# A minibinder against an Emticicia nucleotidyltransferase family protein

The surface covered by the binder lay mainly along the first helix of the target, a nucleotidyltransferase family protein from Emticicia, and extended onto neighbouring loops and strands. The binder, a helical protein of 70 residues, met it chiefly through its third helix.

Target sequence: MPTKEKIENAIAFLWDDLCKLQDPFYIIGSSALVLAGIPLEATDDIDLLTSHRDADFLKEHWQLHKVEAYTPKDSDKFRSNFGRFRWNIVLVEVMGDLEVFHKGEWQKLQIEEYFEVEINQSSARVPVLKEQERIFRLFGRAKDLAKADLITKHIIQP

Starting binder sequence: SVADRLIRTFERHLDDPERGSRAVARAARRAGFSRRTQVRLFLAALFAMPDYRDRIRRIVREAEAAGDPQ

Predicted complex (target, then binder):
């Protein structure tokens, strides 16, 4: 199964639950890149940017899928109402009210511009490529900067 | 029951869930379910292990209650 199709199928599978969220949510990270048309090597992860209360809802609703022994990495750089969940072939990370430490202070991540990807009878909000580039550079880890550079190259050389 | 047939179809392919999920979708199509229900059954088989039986039964129940298949 192609990586993009796997991501789309995973979102469609999760939609029975995601449609119950009360606040806007977004697909970010490597899956958002793929949905925006930049091919990547296989990724099994769906990264969800949610509100705090929706993250609490998913943490309760998905209890049986919770990855219990997981401690979030880079807590000096990132903080959120966090949950990590596993189904058969997909891992989902939920980040409620994600904040990033930048220029000496914690800044709440906000998505300023997005598009919608229609997936069967569901719809996923994905940041536009320029916004994804900004987010990856804000995250600033080597792997994030590599993805930001892919976006820069894609925009400059269509 | 239709649900039991779909579950048995998937269980013949437990070592290859992608193939099994496609087999479930084909069996659902042959049973006359709508495309929406075929997709829901495919996704349940693919992602919901080990709890695919309960999810398949629920999807079939909901479809039949809504008049699917006709």
């Amino acid at each position: 199964m192609p990586t993009k199709e796997k991501i789309e199928n995973a979102i469609a599978f999760l939609w029975d639950d995601l449609c119950k969220l009360q606040d806007p949510f977004y697909i970010i990270g490597s899956s958002a890149l793929v949905l925006a048309g930049i091919p990547l090597e296989a990724t099994d992860d769906i990264d969800l940017l949610t509100s705090h209360r929706d993250a609490d809802f998913l943490k309760e609703h998905w209890q049986l899928h919770k990855v219990e022994a997981y401690t979030p990495k880079d807590s000096d750089k990132f903080r959120s109402n966090f949950g990590r969940f596993r189904w058969n072939i997909v891992l989902v990370e939920v980040m409620g009210d994600l904040e990033v430490f930048h220029k000496g202070e914690w800044q709440k991540l906000q998505i300023e511009e997005y598009f919608e990807v229609e997936i069967n009878q569901s719809s996923a909000r994905v940041p536009v490529l320029k916004e994804q580039e900004r987010i990856f550079r804000l995250f600033g880890r080597a792997k994030d900067l590599a993805k930001a550079d892919l976006i820069t190259k894609h925009i400059i050389q269509p | 029951s239709v649900a039991d047939r779909l579950i048995r179809t998937f269980e013949r392919h437990l070592d290859d869930p992608e193939r099994g999920s496609r087999a479930v979708a084909r069996a659902a199509r042959r049973a006359g379910f709508s495309r929406r229900t075929q997709v829901r059954l495919f996704l349940a088989a693919l992602f919901a292990m080990p709890d695919y039986r309960d999810r398949i039964r629920r999807i079939v129940r909901e479809a039949e209650a809504a008049g699917d298949p006709q």

The structures and binding changes described here were computational predictions, not experimental observations. Each trial was made on the best design so far.

## The central helix and its flanking contacts

Trial 1 made the change L43→M in the binder's third helix, where leucine lay against target N9, A12 and F13. This variant's predicted binding was far weaker than that of the starting design. No reliable bound arrangement emerged, perhaps because flexible methionine filled the site less well than branched leucine.

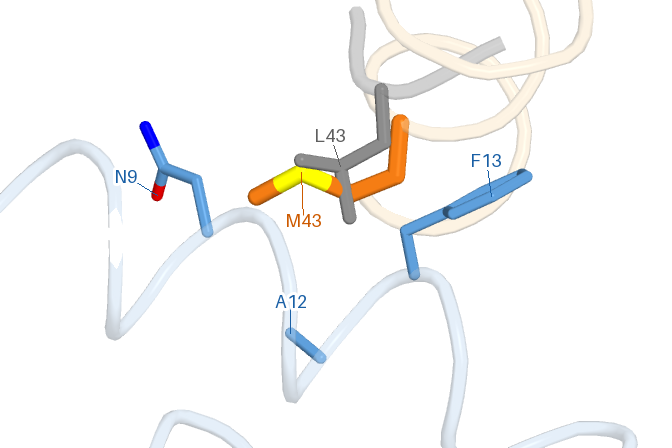
The L43→M change, with the old side chain in gray, the new one in orange, and target N9, A12 and F13 in blue. Only one of the repeated predictions is pictured each time, with dashes for its possible hydrogen bonds; the description keeps to bonds found in a majority of the models.

Trial 2 combined L43→H, at the same site, with R40→Q, at an arginine that formed a salt bridge with target D16. In the presence of both, modelled binding appeared diminished. The binder could not be placed with confidence. Losing the charge pair or introducing polarity beside target F13 could each have been responsible.

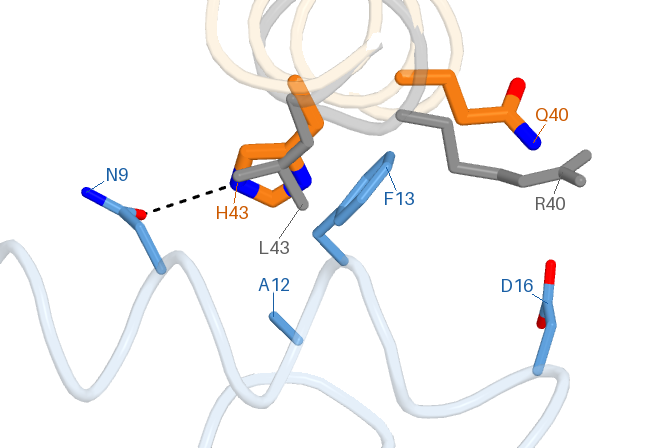
L43→H and R40→Q beside target N9, A12, F13 and D16.

Trial 3 introduced M49→L at a binder loop residue that touched target N88. Once it was made, the predicted interaction was essentially preserved. Leucine kept the contact, suggesting that either nonpolar side chain could serve, but the change was not carried forward.

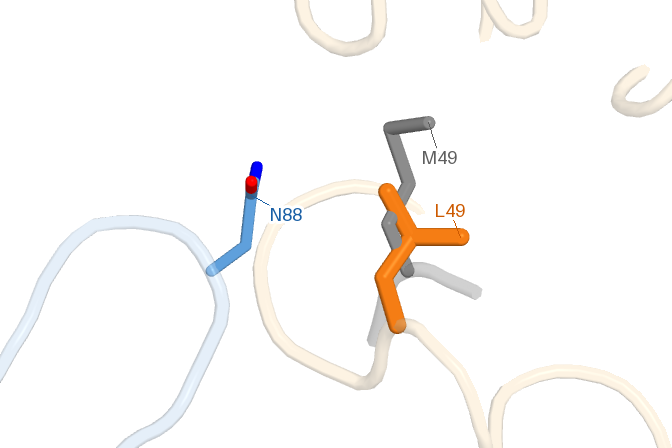
M49→L beside target N88.

Trial 4 paired R19→A, at a second-helix position without steady target contact, with L46→E. Binder L46 rested on target I89 and made a backbone hydrogen bond to target N88. The variant was predicted to bind more weakly than the starting design. Its placement was uncertain, but a carboxylate would plausibly be a poor neighbour for nonpolar I89.

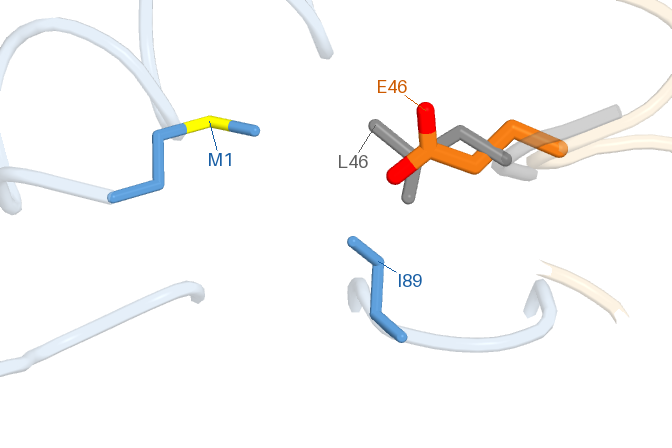
L46→E beside target M1 and I89.

Trial 5 made R55→Y in the fourth helix, where arginine leaned on target F13. With tyrosine present, computed binding appeared greatly enhanced, and this became the best design so far. Binder Y55 touched the same residue, so the gain probably reflected a better match, with an aromatic ring replacing a flexible, charged chain against the phenylalanine.

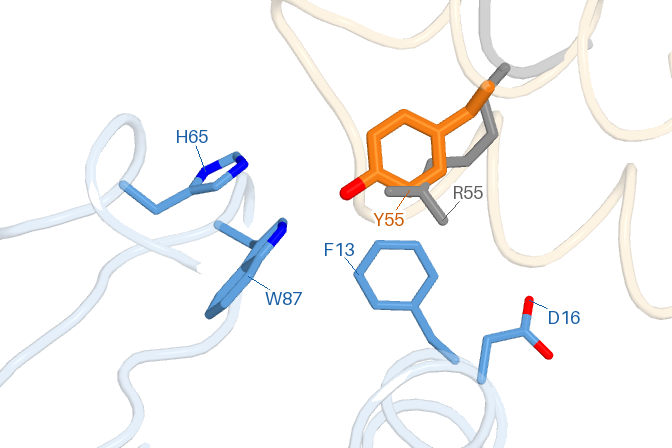
R55→Y among target F13, D16, H65 and W87.

Trial 6 repeated L43→M, at the contact with target N9, A12 and F13, and added A44→W at an alanine that only grazed F13. Together they severely undermined the predicted interaction, leaving no dependable complex. Tryptophan may have crowded the interface, but methionine alone had already been very damaging.

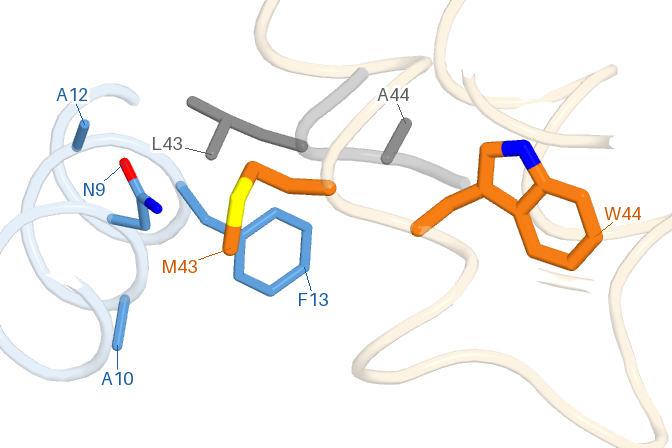
L43→M and A44→W beside target N9, A10, A12 and F13.

Trial 7 combined L46→V and F47→Y. Binder L46 now touched target M1 as well as I89, while F47 nestled among target N9, A10, F13, I89 and V90 and shared a backbone hydrogen bond with N88. Predicted binding was far weaker than for the best design so far. No convincing placement was found. The enclosed site may have lacked room for a hydroxyl, and valine is shorter and less suited to helices than leucine.

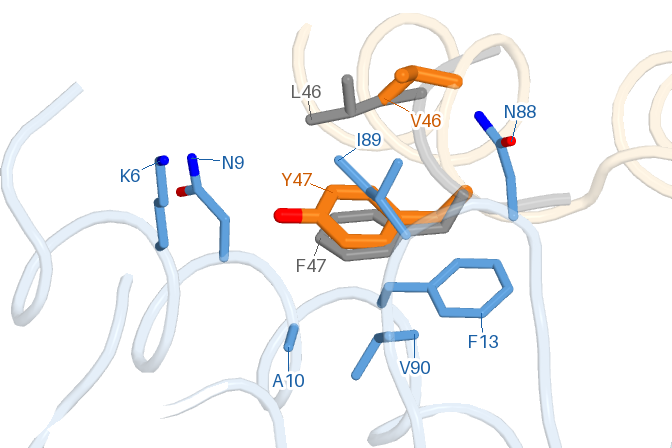
F47→Y and L46→V among target K6, N9, A10, F13, N88, I89 and V90.

## The N120 side and the adjoining nonpolar surface

Trial 8 introduced V39→F and E62→R. Valine, in the third helix, only brushed target N120, and E62, in the fourth, had no steady target contact. With both changes, predicted binding appeared enhanced, and both were kept. Binder F39 reached target A12 and N120, whereas R62 found no steady partner. The larger ring was therefore the likelier contributor, although it was not tested alone.

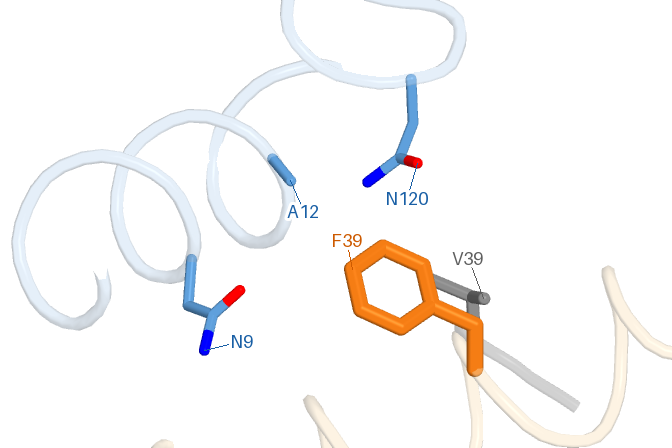
V39→F beside target N9, A12 and N120.

Trial 9 made L46→Y, at the contact with target M1, N88 and I89, and Y55→F, at the contact with target F13. Once these were made, the modelled interaction was greatly weakened. Both positions kept their partners, and binder F42 gained contact with target M1. However, binder F47 lost its contact with target I89 and its backbone hydrogen bond with N88, from which binder M49 also parted. A bulkier residue 46 may have displaced its neighbours, though the missing hydroxyl at 55 could also have mattered.

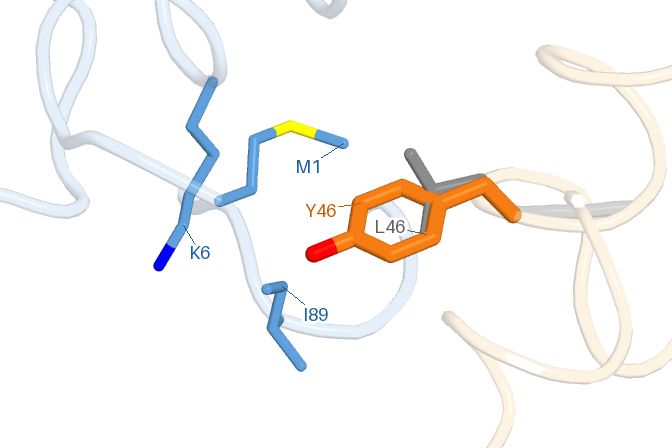
L46→Y beside target M1, K6 and I89.

Trial 10 paired F42→V, at a residue that skimmed target M1 and N9, with L43→F, facing target N9, A12 and F13. The variant's computed binding was far weaker than that of the best design so far. Its contacts could not be established, but the result fitted the idea that position 43 needed leucine's shape as well as its hydrophobicity.

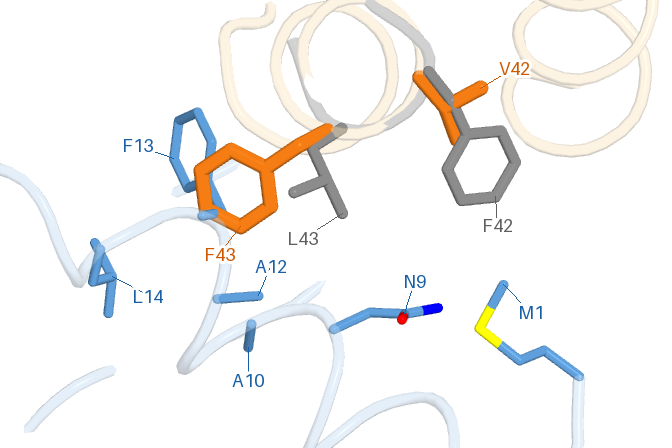
L43→F and F42→V, overlaid on the earlier design's pose, near target M1, N9, A10, A12, F13 and L14.

Trial 11 combined R5→E, at a binder first-helix position lacking steady target contact, with F39→Y, at the ring lying on target A12 and N120. In their presence, modelled binding appeared stronger, and both were carried forward. Binder Y39 retained those contacts and added a hydrogen bond to target N9, a plausible source of the gain. Binder E5 made no steady contact.

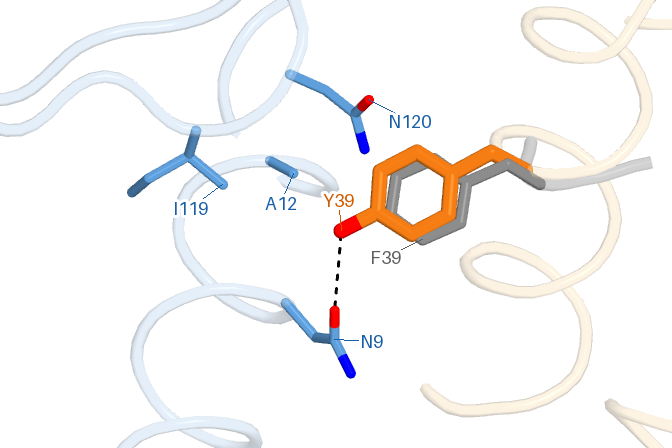
F39→Y among target N9, A12, I119 and N120.

Trial 12 made Y39→F alone, at the tyrosine that contacted target N9, A12 and N120. This undermined the predicted interaction, so tyrosine stayed. Phenylalanine still met A12 and N120 but could not hydrogen-bond to N9. Because binder E5 was unchanged, the comparison isolated the hydroxyl and supported a role for its bond to the target asparagine.

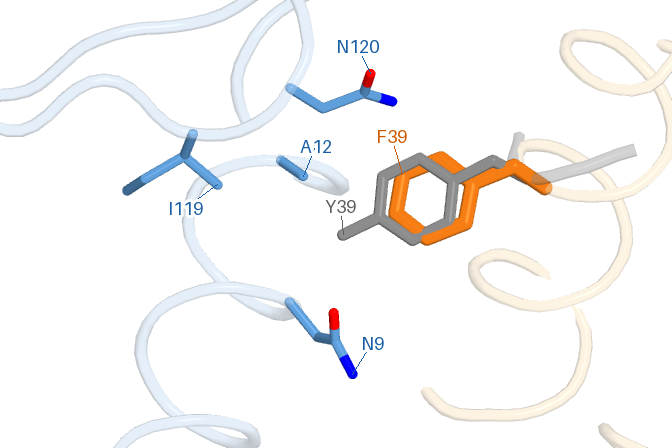
Y39→F among target N9, A12, I119 and N120.

Trial 13 introduced Y39→N and L43→Y, at residues that shared target N9 and A12 and also touched N120 and F13, respectively. This variant was expected to bind far more weakly than the best design so far. It yielded no trustworthy arrangement. Asparagine may have been too short to replace the ring, and tyrosine too bulky for the leucine site.

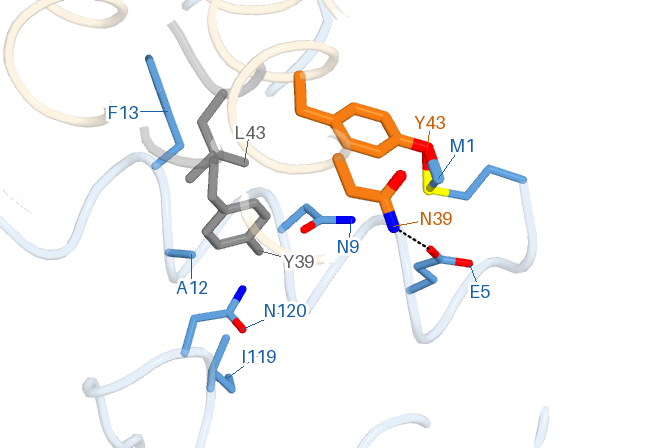
L43→Y and Y39→N near target residues including N9, A12, F13 and N120.

## Around target A12, F13 and D16

Trial 14 combined A48→G, at an alanine resting on target F13, with A65→E, at a fourth-helix position without steady target contact. With both present, predicted binding appeared largely unaffected, and neither was kept. Glycine only grazed F13, and binder E65 made no steady contact. Binder R36 lost its packing against target Q121, and binder F47 its backbone hydrogen bond with target N88. These contacts thus seemed dispensable here, so that bond's loss alone was unlikely to explain trial 9.

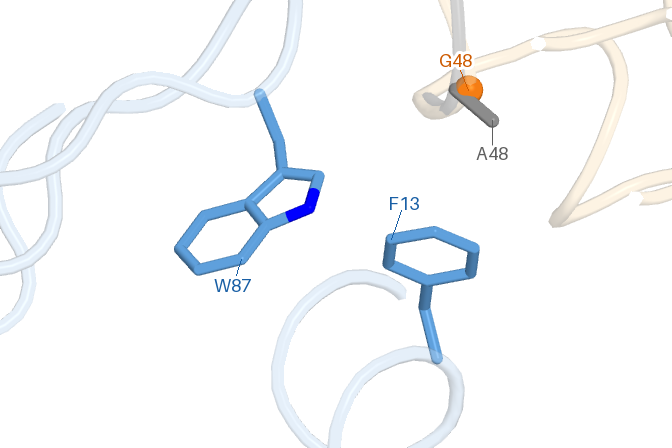
A48→G beside target F13 and W87.

Trial 15 paired A27→R, at a second-helix position with no steady target partner, with Y39→R, at the contact with target N9, A12 and N120. Once both were made, the computed interaction was sharply weakened. Binder R39 retained only N120, and R27 gained no steady contact. Arginine apparently could not reproduce the ring's fit on A12 or its hydroxyl's bond to N9, although an effect of R27 was not excluded.

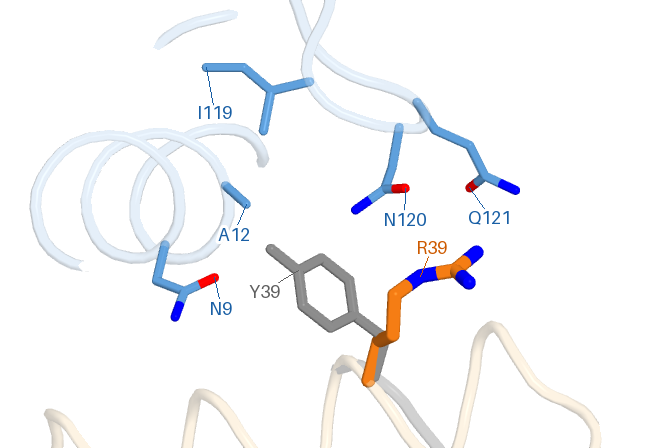
Y39→R among target N9, A12, I119, N120 and Q121.

Trial 16 made R40→I, at the salt bridge to target D16, and F47→G, at the ring surrounded by target N9, A10, F13, I89 and V90. Predicted binding was far weaker than for the best design so far. The binder sat differently, with I40 against target A12 and F13 and G47 scarcely reaching target W87 and N88. Removing both the charge pair and the ring probably released the helix from its original position.

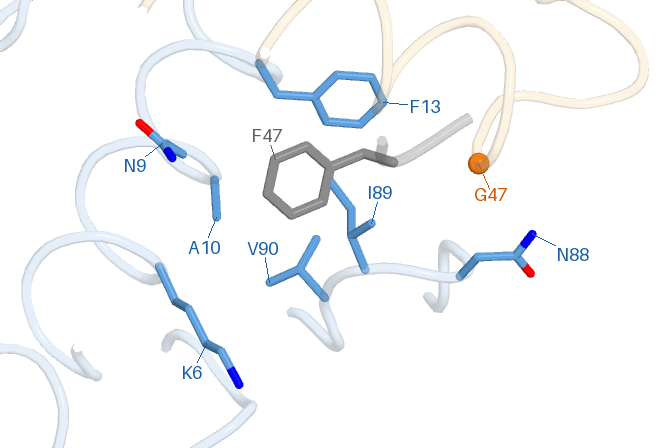
F47→G among target K6, N9, A10, F13, N88, I89 and V90.

## The interface as a whole

The best design overall came from trial 11 and carried R5→E, V39→Y, R55→Y and E62→R. Its interface was modelled with confidence, and its predicted binding was far stronger than that of the starting design.

Final binder sequence: SVADELIRTFERHLDDPERGSRAVARAARRAGFSRRTQYRLFLAALFAMPDYRDYIRRIVRRAEAAGDPQ

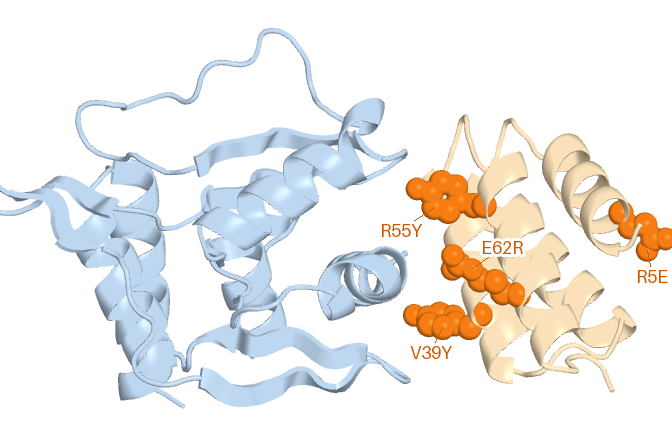
The final complex, with the target in pale blue, the binder in pale orange, and side chains that differ from the start as orange spheres.

The predictions favoured a nonpolar core of binder L43, L46 and F47, fitted against the target from A12 and F13 across to I89 and V90. Tyrosines suited its flanks, with Y55 on target F13 and Y39 spanning target A12 and N120 while hydrogen-bonding to N9. Binder R40 and R36 supplied polar contacts to target D16 and Q121, though neither was tested alone. Positions 48 and 49 tolerated the modest changes tried, and no separate benefit was established for binder E5 or R62.

The predictions argued against replacing L43, even with methionine, and against removing the hydroxyl or ring at 39. Variants with a charged, shorter or aromatic residue at 46, or with tyrosine or glycine at 47, were also disfavoured, although each carried a second change that could have shared the responsibility.